# Side-chain replacements in a minibinder against a DUF6484 protein

The target was a DUF6484 domain-containing protein from Burkholderiales.

Target sequence: MSGRDLIDAQLEAAAAIAAWNPVVTGELIAITDEGQTPLVVFTGQVGTAAVRARSVVDLHGAHIGRHVVLMFEDADPSRPIVMGVLRGAQGWPLPEMPAQVDVEADGERMLVSATSELVLRCGKASITLTREGKVLIHGTYISSRSTGVNRLKGGSVQLN

Starting binder sequence: SSRVPVYMYPDPDPEKFLEKARRVKEFLIEENKDDPEKQEEIREKLRKILKKYFEKRGLPFEN

The predicted pose of the binder on its target:
């Protein structure tokens, strides 16, 4: 390879970079390797296979199907980096909520908190925690069972 | 768990979901081009994902 050929290739690569849209959006279509490897697709990619991406943000199953903002290492279209997940019609919150919601924990504890009210609801059944300290359990049928002690204590206990 | 842990979003459009599954499969096969056993595991995993998707929707699915 002559020095001129190398220079020409470098100029062509620079021109290809300059011809790219300054904002490239794509779609996160899968996560593999136990959550370590996001796979993206985008207009202008080489070939039809999904492209492995790195990410500056945490990505979870709830992000799959959403549009992402991409940048490229060394302007190489085979080396995308996810810079963020776009918000909008298919962003958070989705018009149709996914059938599952993932709650992320720090490995030993799952903590879910809110400043005013936390509600778990499925149709007519709900559990509500309020800032004032109320725990409200509503349902058409309530069953409480344990293989050990099932303890109920309060300042007063009212039945029927 | 699976030796091929793949998480995909079930696109409401069956043709789009098929295409996305094909694109993911292409990536995984190329990443494991020297491992025929792993390639077969990948194909079976994607087949199961697609089978479940179409069964839930009452649509026919080719193996």
């Amino acid at each position: 390879m002559s020095g001129r050929d190398l220079i020409d290739a470098q100029l062509e690569a620079a021109a290809a970079i300059a011809a790219w849209n300054p904002v490239v959006t794509g779609e996160l279509i899968a996560i593999t390797d136990e959550g370590q490897t996001p796979l993206v697709v985008f207009t202008g990619q080489v070939g039809t296979a999904a492209v492995r991406a790195r990410s500056v943000v945490d990505l979870h199953g709830a992000h799959i199907g959403r549009h992402v903002v991409l940048m490229f290492e060394d302007a190489d279209p085979s080396r995308p980096i996810v810079m963020g997940v776009l918000r909008g019609a298919q962003g958070w919150p989705l018009p149709e909520m996914p059938a599952q919601v993932d709650v992320e924990a720090d490995g030993e504890r799952m903590l879910v908190s809110a400043t005013s009210e936390l509600v778990l609801r499925c149709g007519k059944a709900s559990i509500t925690l309020t800032r004032e300290g109320k725990v409200l359990i509503h349902g058409t049928y309530i069953s409480s069972r344990s293989t050990g002690v099932n303890r109920l204590k309060g300042g007063s206990v009212q039945l029927n | 768990s699976s030796r091929v842990p793949v998480y995909m979003y079930p696109d409401p459009d069956p043709e789009k979901f098929l295409e996305k599954a094909r694109r993911v499969k292409e990536f995984l096969i190329e990443e494991n081009k020297d491992d025929p056993e792993k390639q077969e595991e990948i194909r079976e995993k994607l087949r199961k994902i697609l089978k479940k998707y179409f069964e839930k929707r009452g649509l026919p699915f080719e193996n």

All structures and effects on binding described here were computed, and none was measured in a laboratory.

## 1. Tyr7Gln

Under Tyr7Gln, predicted affinity for the target went up. This binder loop position kept its backbone hydrogen bond with target Ile31, and the slimmer, flexible glutamine also settled against target Ile64. Elsewhere, binder Arg57 gained a salt bridge with target Glu96. Either addition may have helped, and the variant became the running best.

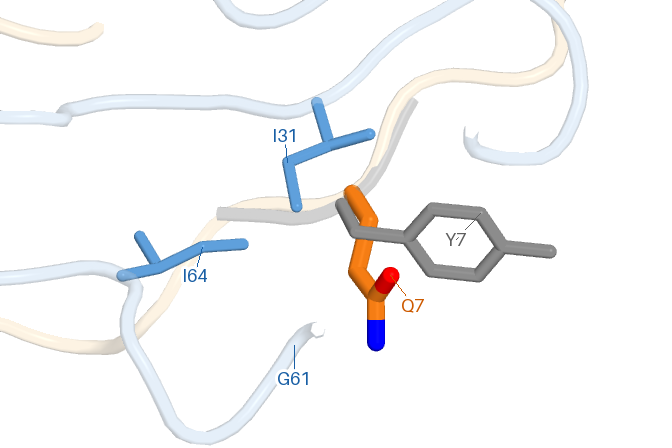
Tyr7Gln beside target Ile31, Gly61 and Ile64, with the old side chain gray, the new one orange and target residues blue. Each close-up shows one of several predicted models, with close polar atoms joined by dashes; some don't hold up in repeat predictions, and the text doesn't count them.

## 2. Val6Gln

With Val6Gln, modelled binding came out far weaker than for the running best. The loop valine had rested on target Thr32, whereas glutamine found no lasting partner. The binder shifted and lost its backbone hydrogen bonds to target Ile31 and Asp33, suggesting that the compact, branched valine had held the loop in register.

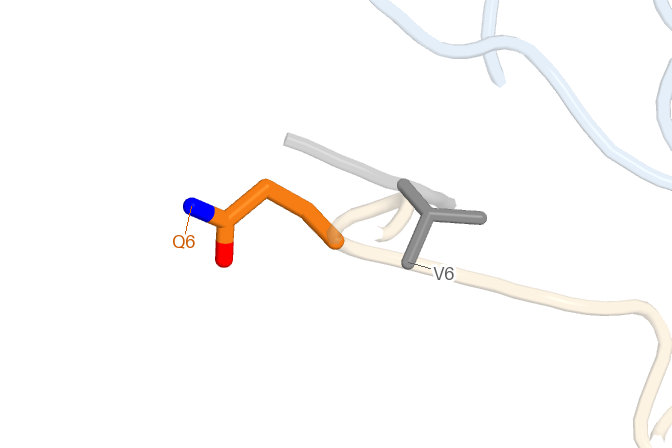
Val6Gln, with the earlier binder superimposed on the new pose.

## 3. Phe27Tyr

The prediction classed Phe27Tyr as affinity-neutral, and the running best stood. In the binder's first helix, either ring lay against target Leu39, Ala50 and Arg52, so the added hydroxyl appeared tolerable. Salt bridges from binder Glu31 to target Arg52 and binder Arg57 to target Glu96 disappeared without evident net cost.

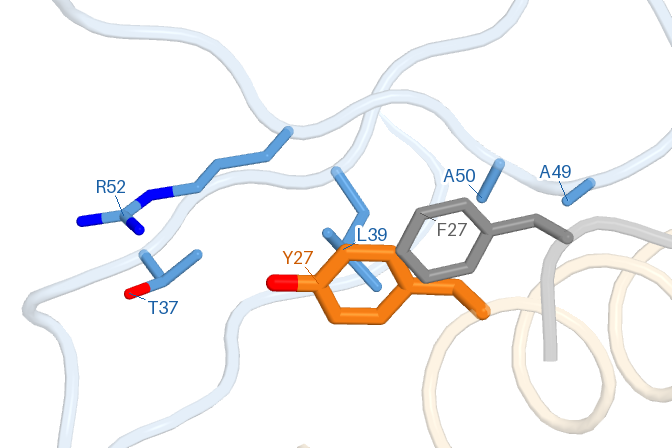
Phe27Tyr near target Leu39, Ala50 and Arg52.

## 4. Pro5Thr/Tyr9Arg/Val24Thr

Under Pro5Thr/Tyr9Arg/Val24Thr, computed affinity rose, and all three replacements were carried forward. In the binder loop, Thr5 added hydrogen bonds to the backbone of target Asp33 and Glu34. Arg9 gave up tyrosine's contacts with target Pro93, Leu94 and Met97, lying against Ala62 and Ile64 and hydrogen-bonding to the latter's backbone.

In the first helix, Thr24 kept target Ala30 but lost Ile29 and Leu39, while binder Leu28 reached target Thr32. The new hydrogen bonds plausibly outweighed the losses, which included the binder's Arg57 salt bridge, but no replacement was tested alone.

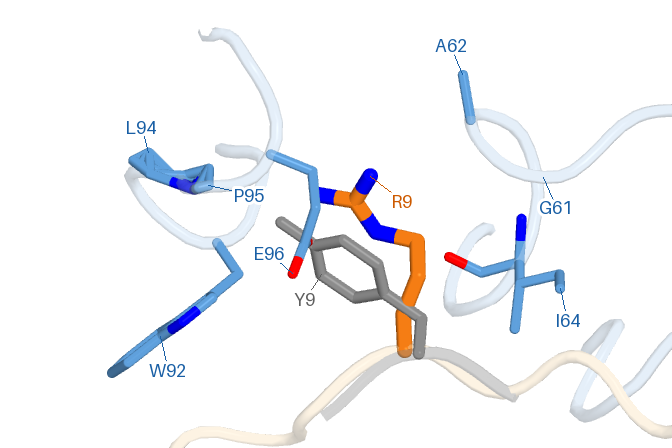
Tyr9Arg near target Ala62, Ile64 and Leu94.

## 5. Pro12Lys

With Pro12Lys, predicted binding was about equal to that of the running best, which was retained. The loop proline had leaned on target Trp92, and lysine made no persistent contact. That ring-to-ring packing therefore seemed to contribute little.

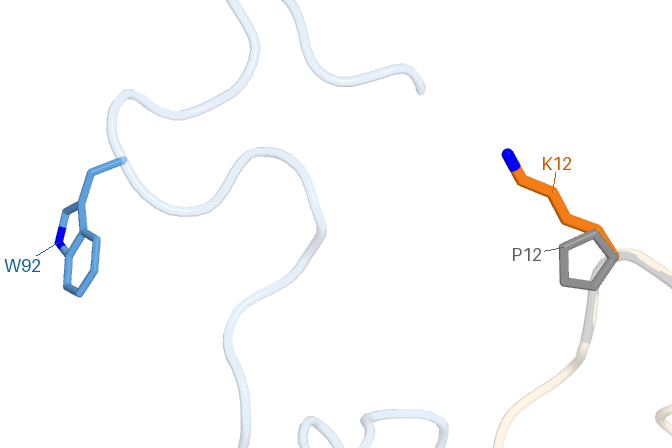
Pro12Lys beside target Trp92.

## 6. Ser1Asn/Phe27Gln/Leu28Arg

Ser1Asn/Phe27Gln/Leu28Arg was predicted to be strongly affinity-reducing. The variant could not be placed reliably, so its contacts were unknown. Binder Ser1 had only grazed target Glu34, but Phe27 had covered target Leu39, Ala50 and Arg52, and binder Leu28 had met target Thr32. Making this hydrophobic helix face polar was the likely cause.

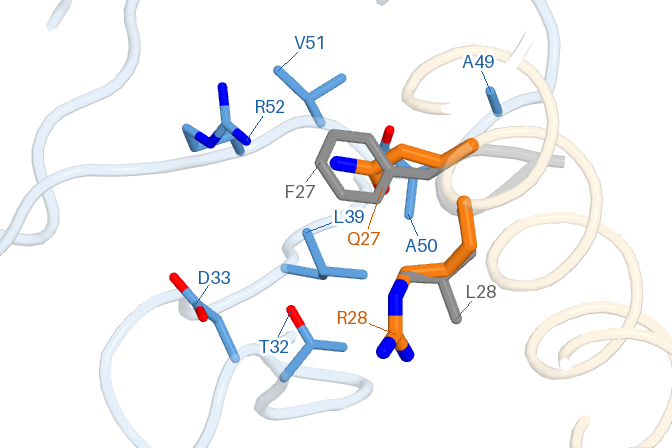
Phe27Gln/Leu28Arg superimposed on the earlier pose, near target Thr32, Leu39, Ala50 and Arg52.

## 7. Val6Ala/Met8Ile/Arg23Lys

Under Val6Ala/Met8Ile/Arg23Lys, expected affinity fell sharply. Alanine only brushed target Thr32, and binder position 8 remained marginal. In the helix, Lys23 preserved much of arginine's arrangement but lost the hydrogen bond to target Gln45. Binder Thr5 also lost its added hydrogen bonds, although binder Arg3 gained a salt bridge with target Asp33. Loosening of both loop and helix may have contributed.

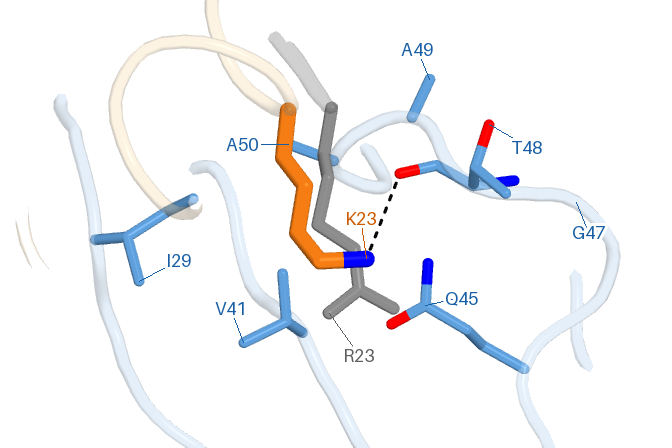
Arg23Lys among target Val41, Gln45, Thr48 and Ala50.

## 8. Glu26Lys

With Glu26Lys, computed binding roughly matched the running best, and glutamate was kept. From the first helix, lysine still hydrogen-bonded to target Thr48 and touched Ala49, though packing on Thr48 and the bond to the Ala49 backbone were gone. Tolerance of the reversal suggested that charge mattered little here.

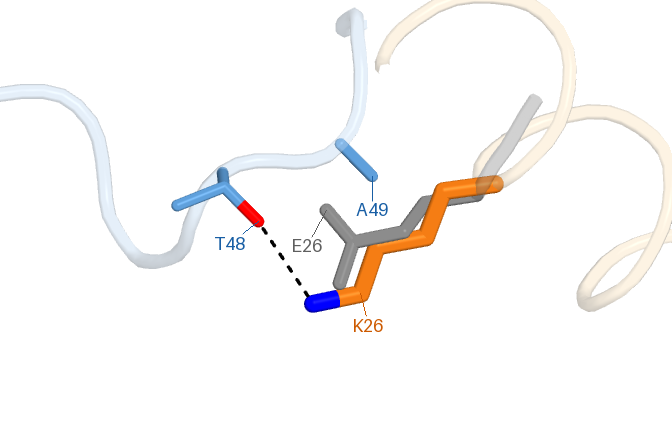
Glu26Lys beside target Thr48 and Ala49.

## 9. Met8Leu/Pro12Glu/Arg23Ile

The prediction classed Met8Leu/Pro12Glu/Arg23Ile as strongly affinity-reducing. Binder Leu8 gained contact with target Ala30, while binder Glu12 left target Trp92. Isoleucine at position 23 retained the backbone bond to target Ala50 and traded Val41 for Ile29 and Ala49, but could not reproduce arginine's hydrogen bonds to target Gln45 and Thr48. Since the Trp92 contact had seemed dispensable, this polar network was the likelier loss.

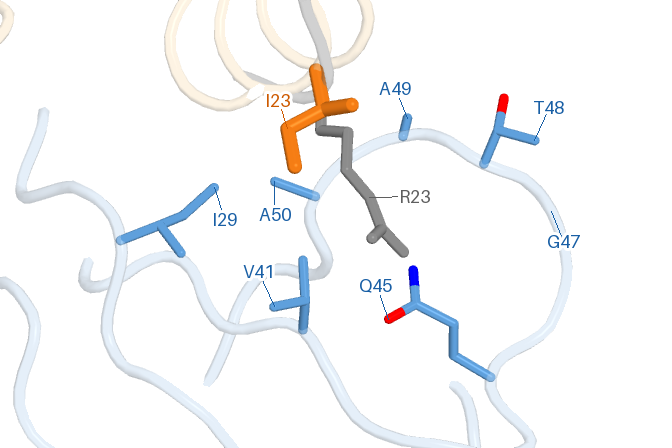
Arg23Ile among target Ile29, Val41, Gln45 and Thr48.

## 10. Arg3Pro/Asp35Ser/Ile42Ala

Under Arg3Pro/Asp35Ser/Ile42Ala, predicted affinity increased, and the variant became the running best. None of the old residues had engaged the target steadily. Afterwards, binder Pro3 just skimmed target Glu34, while the binder's Ser35, in a loop, and Ala42, in the second helix, remained uninvolved. The contacts did not explain the gain.

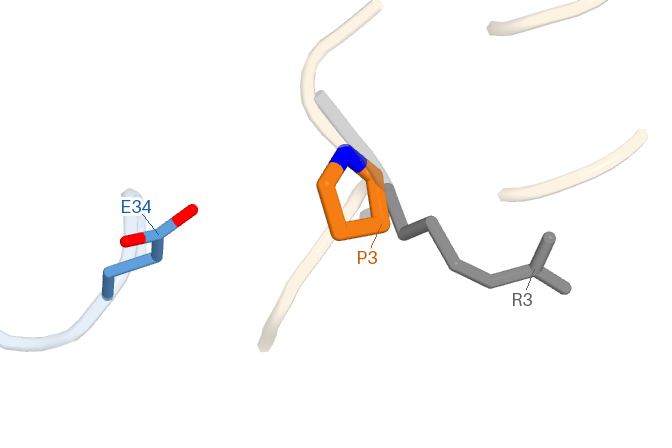
Arg3Pro beside target Glu34.

## 11. Lys20Asn/Phe27Leu/Glu31Leu

With Lys20Asn/Phe27Leu/Glu31Leu, modelled binding came out far weaker than for the running best, and no dependable pose emerged. The first helix had lost its aromatic contact together with the charges that paired binder Lys20 with target Glu27 and binder Glu31 with target Arg52. Their separate contributions could not be resolved.

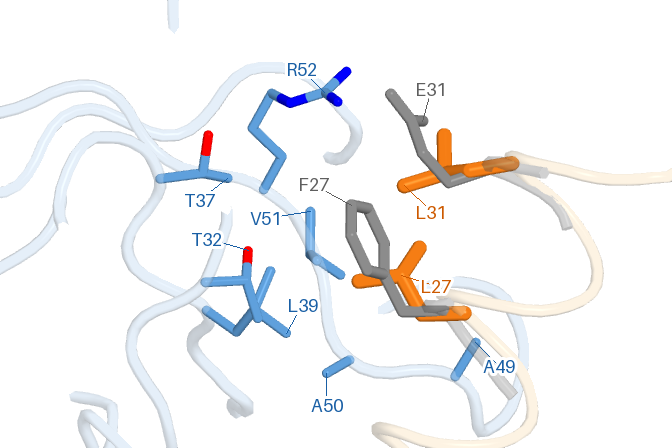
Phe27Leu/Glu31Leu superimposed on the earlier pose, near target Leu39, Ala50 and Arg52.

## 12. Glu26Leu/Phe27Arg/Leu28Ile

Glu26Leu/Phe27Arg/Leu28Ile was computed to be strongly affinity-reducing, and the binder's placement was uncertain. Leucine could not supply glutamate's hydrogen bonds to target Thr48 and Ala49, and isoleucine reshaped the side chain that had met target Thr32. Perhaps more seriously, arginine in the old pose would have brought positive charge against target Leu39 and Arg52.

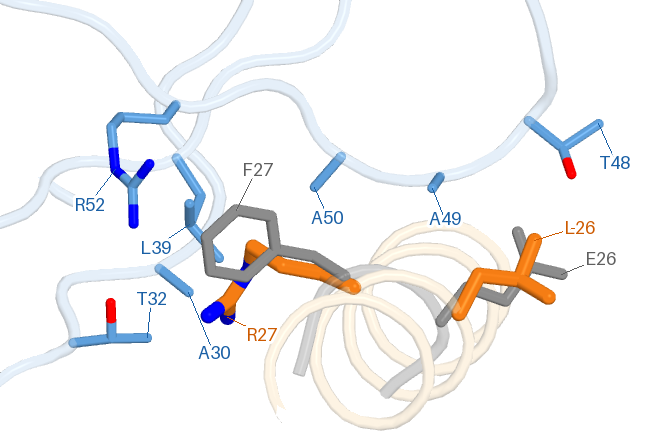
Glu26Leu/Phe27Arg superimposed on the earlier pose, near target Leu39, Thr48, Ala49 and Arg52.

## 13. Met8Ile/Phe27Leu/Glu31Asp

Under Met8Ile/Phe27Leu/Glu31Asp, predicted affinity dropped steeply. Binder Ile8 gained contact with target Ala30, and binder Asp31 preserved the salt bridge with target Arg52. Leucine at position 27 still met target Leu39 and Ala50 but no longer reached Arg52. Hydrophobicity alone thus seemed a poor substitute for a broad ring, although the accompanying replacements could have contributed.

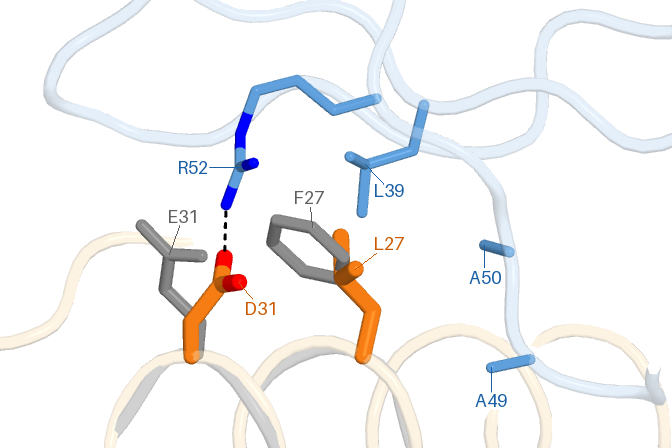
Phe27Leu/Glu31Asp near target Leu39, Ala50 and Arg52, with the earlier binder superimposed on the new pose.

## 14. Gln7Tyr/Arg9Tyr/Glu26Leu

With Gln7Tyr/Arg9Tyr/Glu26Leu, expected binding was weaker than for the running best. Binder Tyr7 leaned on target Ile31 instead of Ile64. Binder Tyr9 touched target Ile64 but lacked the packing and backbone hydrogen bond that arginine by then made with target Ala62. Binder Leu26 stayed against target Thr48 and Ala49 without hydrogen bonds. Packing apparently did not compensate for the missing polar contacts.

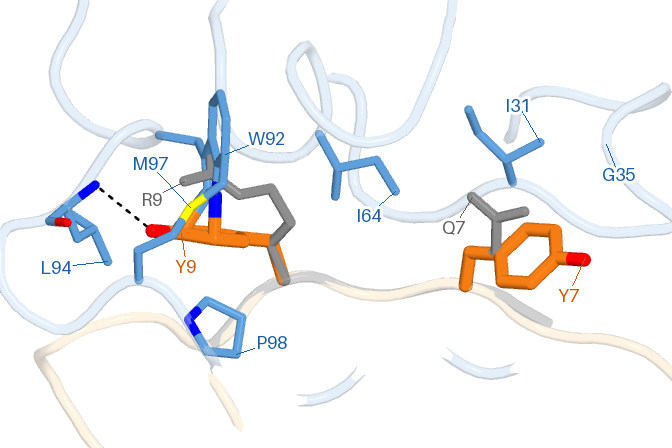
Gln7Tyr/Arg9Tyr near target Ile31, Ile64 and Leu94, with the earlier binder superimposed on the new pose.

## 15. Thr5Pro/Gln7Tyr/Arg9Tyr

The prediction classed Thr5Pro/Gln7Tyr/Arg9Tyr, a return to three starting residues, as strongly affinity-reducing. The tyrosines behaved much as in variant 14, while binder Pro5 touched target Asp33 and Glu34 without any of threonine's hydrogen bonds. The larger decline pointed to a role for Thr5, although the two variants also differed at position 26.

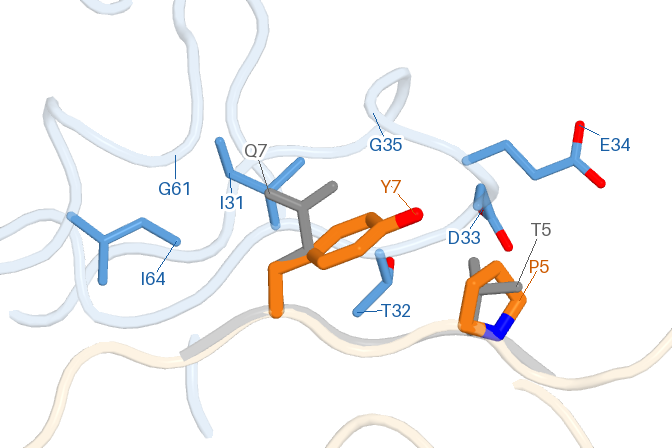
Thr5Pro/Gln7Tyr near target Ile31, Asp33, Glu34 and Ile64.

## 16. Arg9Lys/Glu26Met/Phe27Met

Under Arg9Lys/Glu26Met/Phe27Met, modelled affinity fell a long way. Binder Lys9 lost target Ala62, binder Met26 made no hydrogen bonds, and Met27, like leucine before it, covered target Leu39 and Ala50 but missed Arg52. The backbone pairing of binder Thr5 with target Asp33 also vanished, so the penalty may have accumulated across loop and helix.

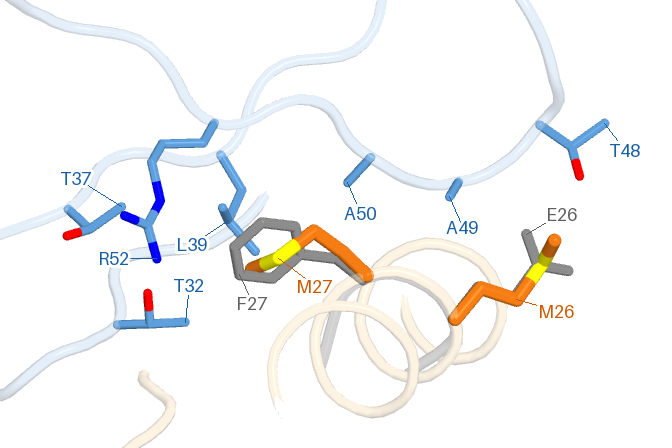
Glu26Met/Phe27Met near target Leu39, Thr48, Ala50 and Arg52.

## 17. Gln7Tyr/Lys20Met/Glu26Asn

With Gln7Tyr/Lys20Met/Glu26Asn, computed binding came out weaker than for the running best. Binder Tyr7 again left target Ile64. Methionine kept contact with target Ile29 but could not pair with Glu27, a role taken over by binder Lys16. Asparagine still hydrogen-bonded to target Thr48, yet binder Arg23 lost its bonds to target Gln45 and Thr48. Part of the cost may therefore have been indirect.

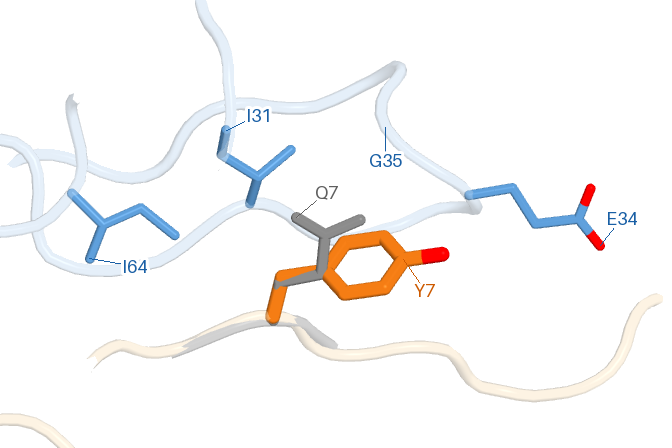
Gln7Tyr near target Ile31, Glu34 and Ile64, with the earlier binder superimposed on the new pose.

## 18. Asp11Pro/Glu26Ala/Phe27Tyr

Asp11Pro/Glu26Ala/Phe27Tyr was predicted to be affinity-reducing. Proline removed a negative charge near target Glu27, and tyrosine kept the ring contacts while adding a hydrogen bond to target Arg52. Alanine, however, retained only packing on target Ala49. Because Phe27Tyr alone had been neutral in an earlier design, lost hydrogen bonds at position 26 or a loop constrained by proline seemed likelier causes.

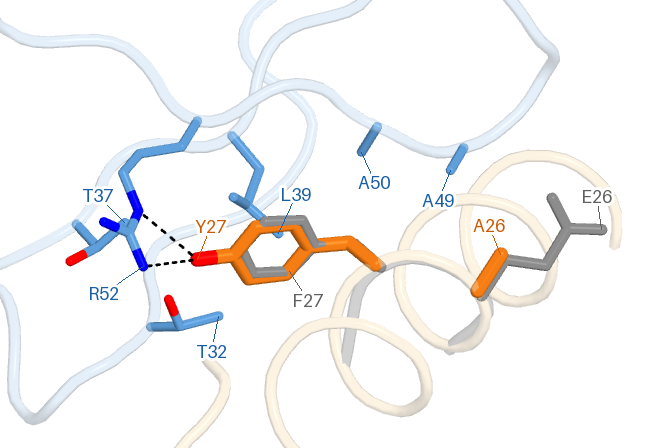
Glu26Ala/Phe27Tyr near target Leu39, Ala49 and Arg52, with the earlier binder superimposed on the new pose.

## The final design and the target's preferences

Variant 10 was the best overall, carrying Arg3Pro/Pro5Thr/Tyr7Gln/Tyr9Arg/Val24Thr/Asp35Ser/Ile42Ala. Its predicted binding was far stronger than that of the starting design, and its interface was modelled with confidence.

Final binder sequence: SSPVTVQMRPDPDPEKFLEKARRTKEFLIEENKDSPEKQEEAREKLRKILKKYFEKRGLPFEN

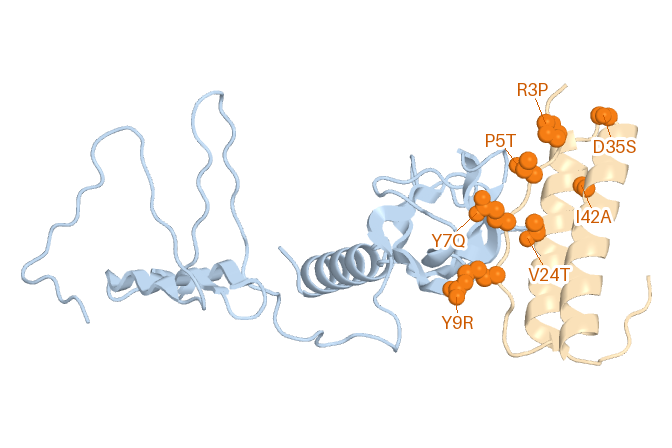
The final complex, with the target pale blue, the binder pale orange and side chains that differ from the start as orange spheres.

The predictions favored a binder loop hydrogen-bonded to the target's backbone. It carried threonine at position 5 beside target Asp33 and Glu34, compact valine at 6 on target Thr32, glutamine at 7 by target Ile31 and Ile64, and arginine at 9 reaching target Ala62. Of these, only positions 6 and 7 were tested individually.

In the first helix, they favored phenylalanine or tyrosine at 27, spanning target Leu39, Ala50 and Arg52, and arginine at 23, bonded to target Gln45 and Thr48. Position 26 accepted a hydrogen-bonding side chain of either charge. Binder Lys20 and Glu31 complemented target Glu27 and Arg52, though neither salt bridge was shown to be essential.

The changes to avoid, on these predictions and mostly from combined replacements, were a smaller or polar residue at 6, tyrosines at 7 and 9, loss of hydrogen bonding at 5, 23 or 26, and, most consistently, a nonaromatic side chain at 27.